Designing a minibinder against D,D-heptose 1,7-bisphosphate phosphatase

How does a small protein grip a surface where oily side chains lie among charged ones? It has to cover the oily groups while leaving the charges with water or a partner. That is the problem at this site on D,D-heptose 1,7-bisphosphate phosphatase from a Chlorobiota bacterium. Every structure and outcome here comes from computation, and none from measurement.

The target sequence is: MESHYSLNSNSMKKALFIDRDGIVNKKIPHDYVKKIEEFTFQDEILPILAWGKSHEYLLILITNQQGIGKGIMSESDLQTIHNHMNSILLDKIGLCFDDIYFCPDLAESESFRRKPNPGMLLEAIEKWHINPQQSWMIGDSISDAKAGKISETRTILVGNYSAEQVPEADFIIKDLHDVLSILEHTKGQ

The starting binder, a helical protein of 63 residues, is: SRRDREDIETLEILFEALAQAKRQKDFRSMRILVRFIMRLLERYGLSPEIRERFERRLREIMR

Here is the predicted structure of the unmutated complex.
């Protein structure tokens, strides 16, 4: 439907680009989430997603998943996990991610789509006509900050990092709880 | 300036990714990269000489 609604008001959109492991769900040390029983949801993301939706951000998941390239899980396994993730979100706050991008490739392949490369972000930016300068990449790994920086998004890095370690991060915070204050203080900018 | 240095660094990373996509015959990635690079060249406040150098480099890769 190329509707008349999109003609004069359809400008560039804005997005919250959200890492999965360590942001939406708890990381498993030295392992991968391969099934729903291993997916431990992090409730701290809920106010951030609700805020984003209420402020007209697209909610887009961007996740490296080399467990698939290693052959220890399948794309079908990942789909099952992401269906479970979205059912939790629907249950708790009545929304789900607008889109999900994953990269199954091994880290050593240096795939264009695998973070810190920007490919998944650039793909989403093109598909949804996103203005990256009005958008955020939120993650807990240096690769998230780097991918966001290359894609021209603003970046929030969650974890115990110093500014010297990650010059690509616009903000470095220790807890997900602090993301919302950053978003509120920078909205309209 | 620091801003120009950061902009040039971003462009260099993207051009390396574009060259790799070309070697792999990954034409979808090439199209996405070219469009994004062109958008950045329009947006960045680089000198005309530096901008022209990147634009020429882009034409060479896409030949």

The binder's first helix meets target F112, K149 and I150, while its second reaches from target F112 across L122, E123 and E126 to E152. Each trial makes substitutions in the best binder so far, called the reference, and is judged against it.

We begin in helix 2, with I to Y at position 32 and R to H at position 43. I32 rests against target L122 and E123, and R43 against target Q133. Does the variant retain, exceed or fall short of the reference's predicted binding? It falls far short, and no reliable bound arrangement emerges. Tyrosine may fit poorly in isoleucine's place, but either substitution could be responsible.

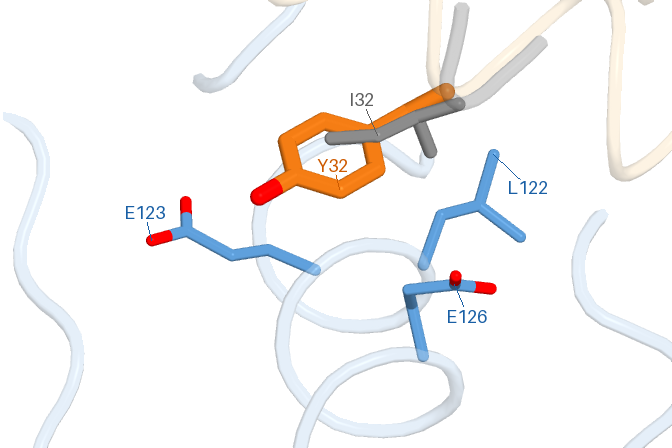
I to Y at position 32, with the old side chain in gray, the new one in orange, and target L122, E123 and E126 in blue. Only one of the repeated predictions is pictured each time, with dashes for its possible hydrogen bonds; the text follows the consensus of the predictions, so the two can differ.

Next come R to N at position 28 and R to P at position 43, both in helix 2. R28 forms a salt bridge with target E123, and R43 touches target Q133. Is the pair predicted to be affinity-enhancing, affinity-reducing or neutral? Strongly affinity-reducing, with the binder's placement left uncertain. Asparagine has no charge to offer the bridge and proline tends to disrupt helices, so both may contribute.

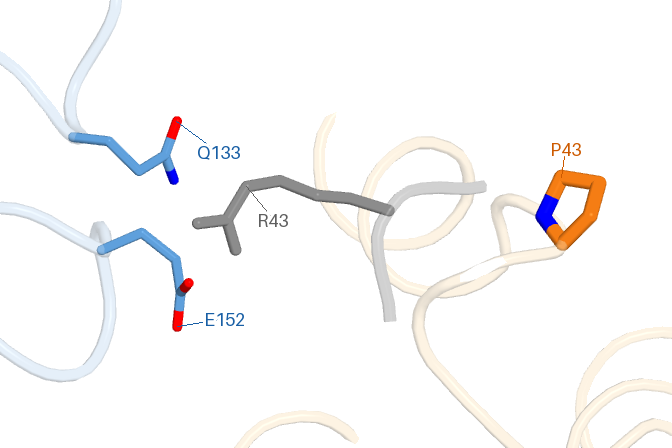
R to P at position 43, with the variant laid onto the reference's pose near target Q133 and E152.

In helix 1, take E to D at position 6 and L to V at position 14. E6 pairs with the charge of target K149, and L14 lies against target I150. If you were ordering this variant, would you expect better or worse binding? Much worse, by prediction, and there is no dependable model of the complex. Both side chains become shorter and may no longer reach their partners.

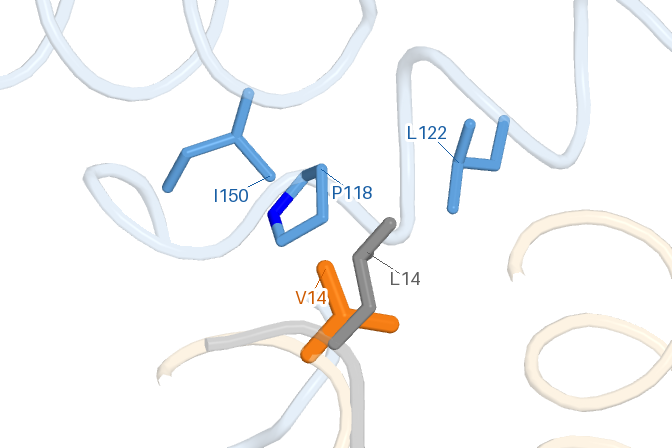
L to V at position 14, beside target P118, L122 and I150.

Now consider I to L at position 32 alone, in the helix 2 spot that touches target L122 and E123. For predicted binding, is this an upgrade or a downgrade? A downgrade. Leucine keeps the contact with target E123 and reaches E126, but lets go of L122. Since the two side chains are isomers, shape is the likely cause: isoleucine, branching nearer the backbone, seems to fit this surface better.

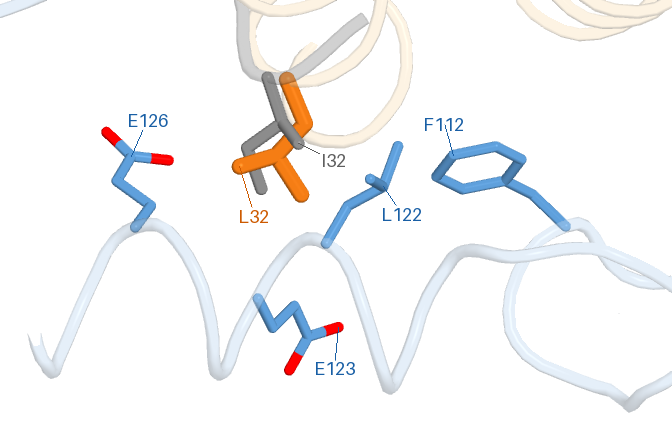
I to L at position 32, with target F112, L122, E123 and E126.

Another trial combines E to K at position 6 with L to K at position 40. E6 bridges to target K149, while L40, in helix 2, leans on target E152. Is the reference's predicted binding matched, surpassed or missed? Missed by a wide margin, with no trustworthy placement. Binder K6 may repel target K149, and any attraction between binder K40 and target E152 is evidently not enough to rescue the pair.

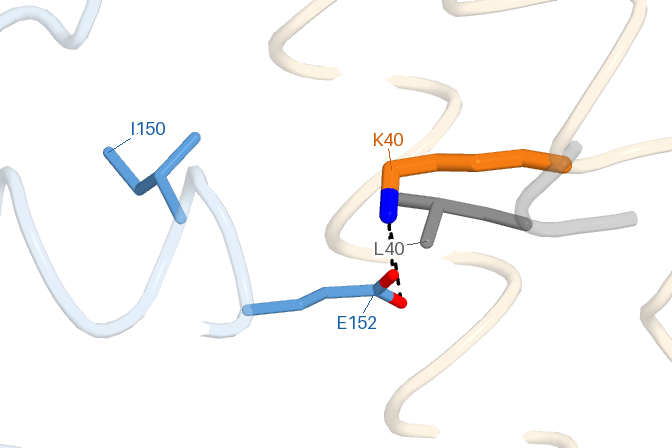
L to K at position 40, near target I150 and E152.

Try L to Q at position 14 with R to M at position 35. L14 covers target I150, and R35, in helix 2, makes a salt bridge with target E126. Should this enhance affinity, reduce it or leave it alone? Predicted affinity is greatly reduced, and the docking is uncertain. A polar amide replaces an oily contact and a neutral chain replaces a charged partner, either of which could be costly.

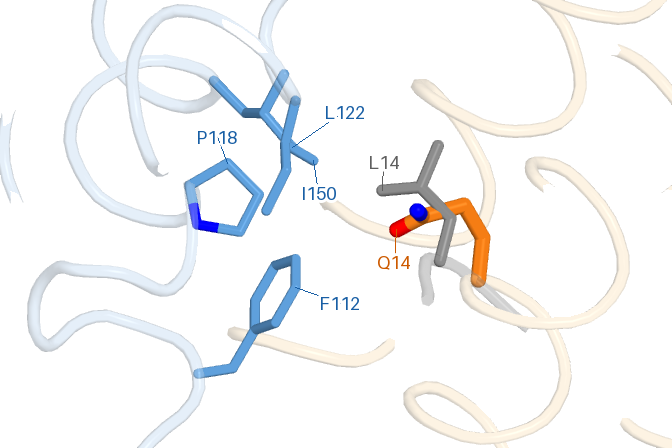
L to Q at position 14, with target F112, P118, L122 and I150.

Consider D to Q at position 7, in helix 1, and M to A at position 38, in helix 2. Neither original residue touches the target consistently. Would ordering this variant get you a better or a worse binder? A better one, as predicted, and it becomes the reference with both substitutions carried forward. Q7 and A38 make no lasting contact either, so the contacts do not explain the gain.

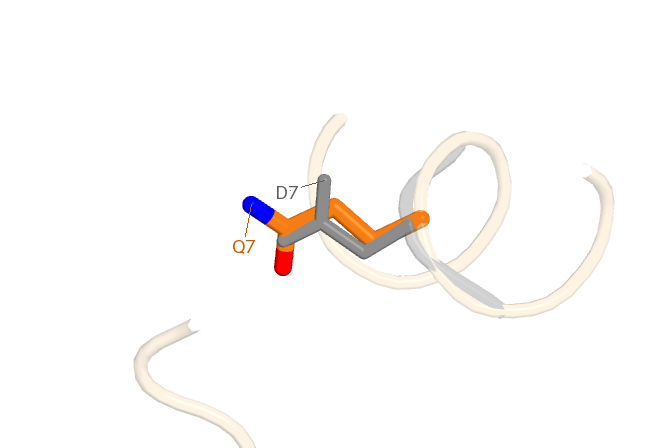
D to Q at position 7, with no target residue close enough to draw.

What about F to H at position 36? This helix 2 phenylalanine sits against target L122, S151 and E152. Is the change a step up or down? A large step down in predicted binding. Histidine still touches target L122 and S151 and adds a hydrogen bond to the backbone of I150, but loses E152. The new bond apparently cannot make up for a larger, more hydrophobic ring.

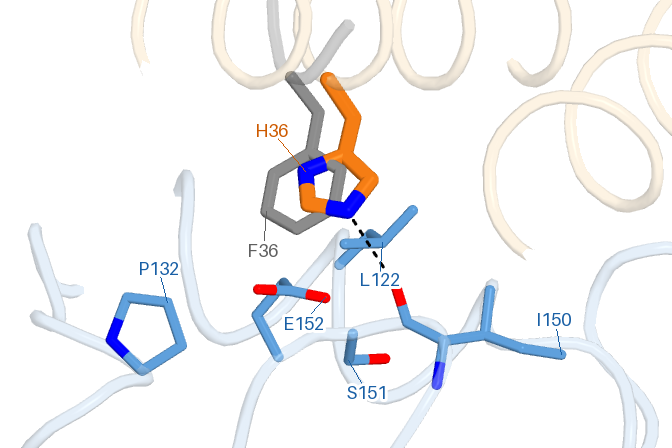
F to H at position 36, among target L122, P132, I150, S151 and E152.

Next is I to H at position 32, replacing the isoleucine that meets target L122 and E123. Does predicted binding hold, exceed the reference or fall short? It falls far short, and no convincing complex forms in the model. A flat, polar ring is probably a poor stand-in for isoleucine's compact, branched hydrocarbon.

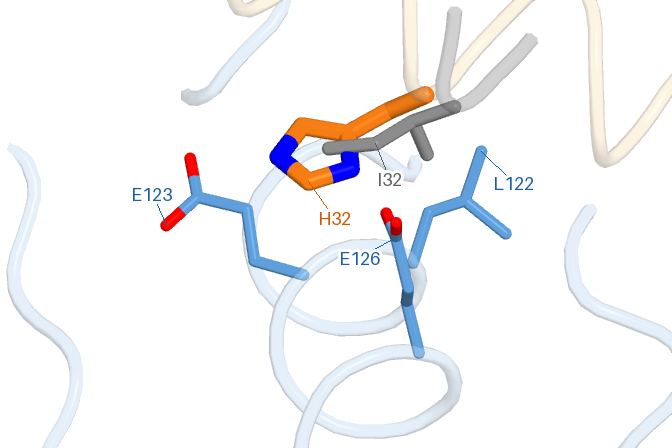
I to H at position 32, beside target L122, E123 and E126.

Now pair L to I at position 14 with S to A at position 29. L14 contacts target I150, and S29, in helix 2, contacts target F112. Would you class this as affinity-enhancing, affinity-reducing or neutral? Sharply affinity-reducing in the prediction. Both new residues keep those partners, and binder R39 even regains a contact with target P132, so the contacts leave the loss unexplained.

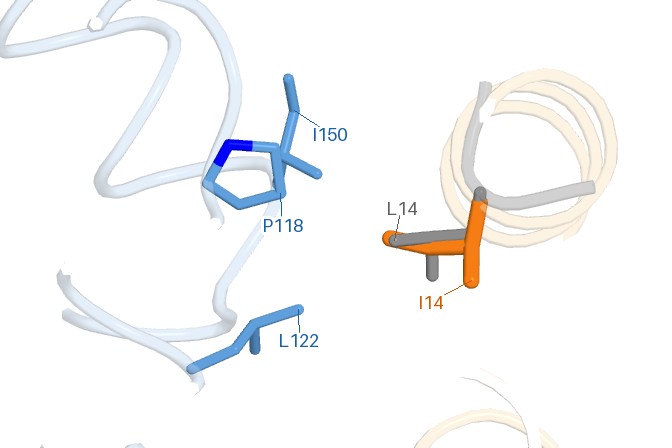
L to I at position 14, near target P118, L122 and I150.

Suppose you could order E to I at position 6 with L to H at position 40. E6 supplies the salt bridge to target K149, and L40 rests on target E152. Does binding improve or drop? Predicted binding drops steeply, and the binder cannot be placed with confidence. Isoleucine cannot keep the bridge, a plausible cause, though the histidine may share the blame.

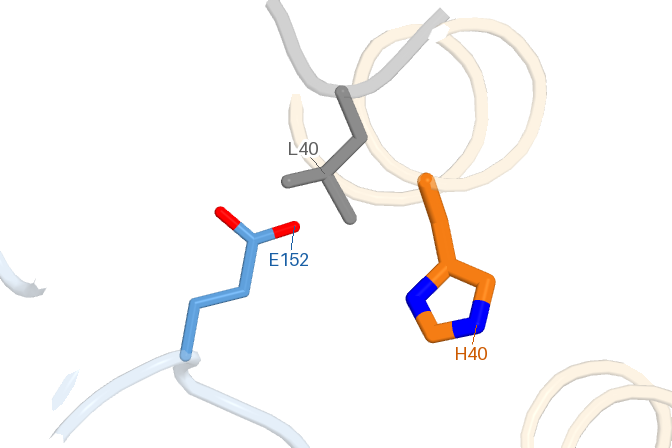
L to H at position 40, next to target E152.

Take A to W at position 17, where the helix 1 alanine touches target F112. Upgrade or downgrade? An upgrade in predicted binding, and W17 joins the reference. Tryptophan contacts target S111 and N117 as well as F112, and binder I32 now also reaches target E126. The broad indole ring probably covers surface that a methyl group leaves open.

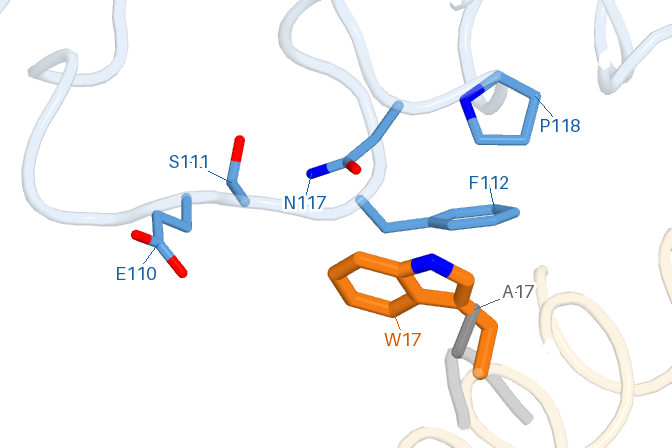
A to W at position 17, with target E110, S111, F112, N117 and P118.

Then come I to F at position 32 and E to L at position 55. I32 now touches target L122, E123 and E126, while E55, in helix 3, lies near the like charge of target E2. Does the variant equal, beat or trail the reference in predicted binding? It trails badly, with no reliable bound position. Removing a repulsion ought to be harmless, so suspicion falls on the loss of isoleucine's shape, although this trial cannot separate the two.

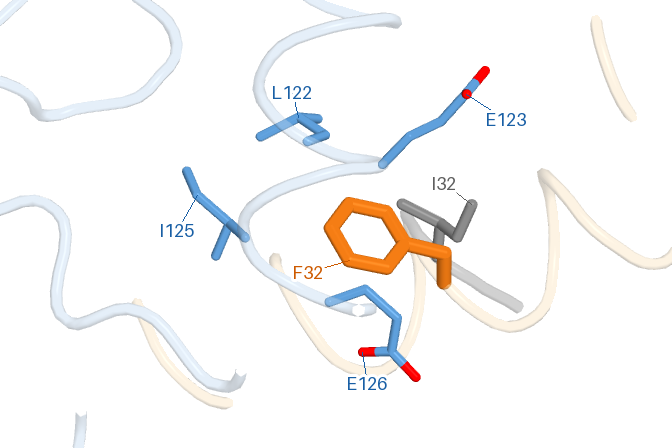
I to F at position 32, with the variant laid onto the reference's pose beside target L122, E123, I125 and E126.

Consider S to N at position 29 with V to F at position 34, both in helix 2. S29 lies against target F112, and V34 only grazes target M1. Is predicted affinity enhanced, reduced or unchanged? Enhanced, and both substitutions enter the reference. N29 still meets target F112, while F34 has no persistent target contact. Asparagine may fit the ring more closely, but the contacts do not settle which substitution helps.

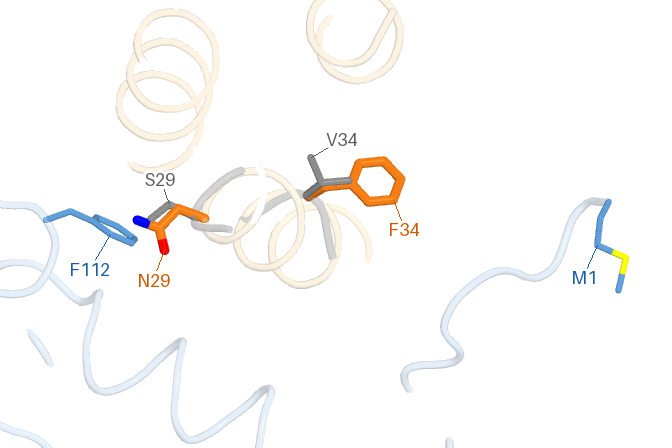
S to N at position 29 and V to F at position 34, with target M1 and F112.

Now weigh F to N at position 36 with Y to R at position 44. F36 covers target L122, S151 and E152, while Y44, in the loop after helix 2, touches and hydrogen bonds to target E152. Would this be a better or worse binder to order? Far worse, according to the prediction. N36 touches target L122 and hydrogen bonds to its backbone but loses S151 and E152, and R44 finds no steady partner. Giving up the aromatic contacts likely costs more than the new bond returns.

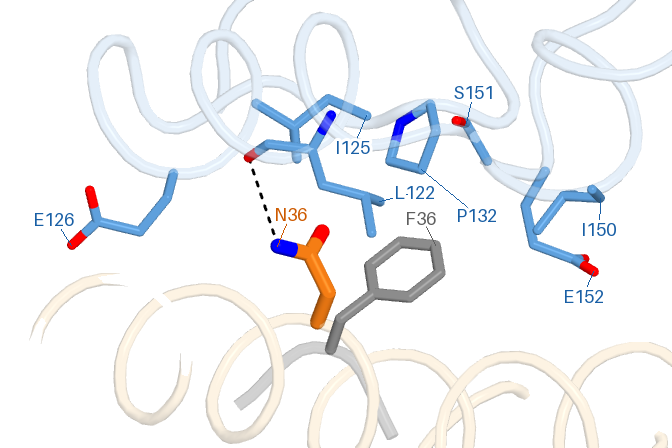
F to N at position 36, among target L122, I125, E126, P132, I150, S151 and E152.

The best design therefore carries D to Q at position 7, A to W at position 17, S to N at position 29, V to F at position 34 and M to A at position 38. It is predicted to bind far better than the start, with a confidently modelled interface.

Its sequence is: SRRDREQIETLEILFEWLAQAKRQKDFRNMRILFRFIARLLERYGLSPEIRERFERRLREIMR

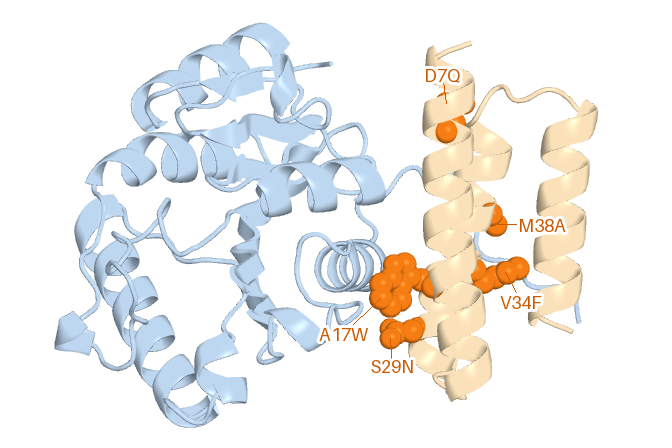
The whole final complex, with the target in pale blue, the binder in pale orange and the side chains that differ from the start as orange spheres.

So what does this target want? The predictions favor well-fitted hydrophobic side chains on the binder: tryptophan at position 17 against target F112 and N117, isoleucine at 32 against target L122, E123 and E126, and phenylalanine at 36 against target L122, S151 and E152. Single substitutions support each of these. Binder I13 and L33, never varied, add contacts with target I150 and F112 respectively.

Around them, the favored design pairs binder E6, R28 and R35 with the opposite charges of target K149, E123 and E126. It also sets binder N29 on target F112, binder R43 on target Q133, and binder L40 and Y44 on target E152, and it keeps L14. The evidence for these comes only from paired substitutions, as it does for binder Q7, F34 and A38, which make no steady contact. The predictions argue against reshaping position 32, against trading F36 for a polar residue even when a hydrogen bond results, and, less certainly, against giving up the salt bridges or putting proline in helix 2.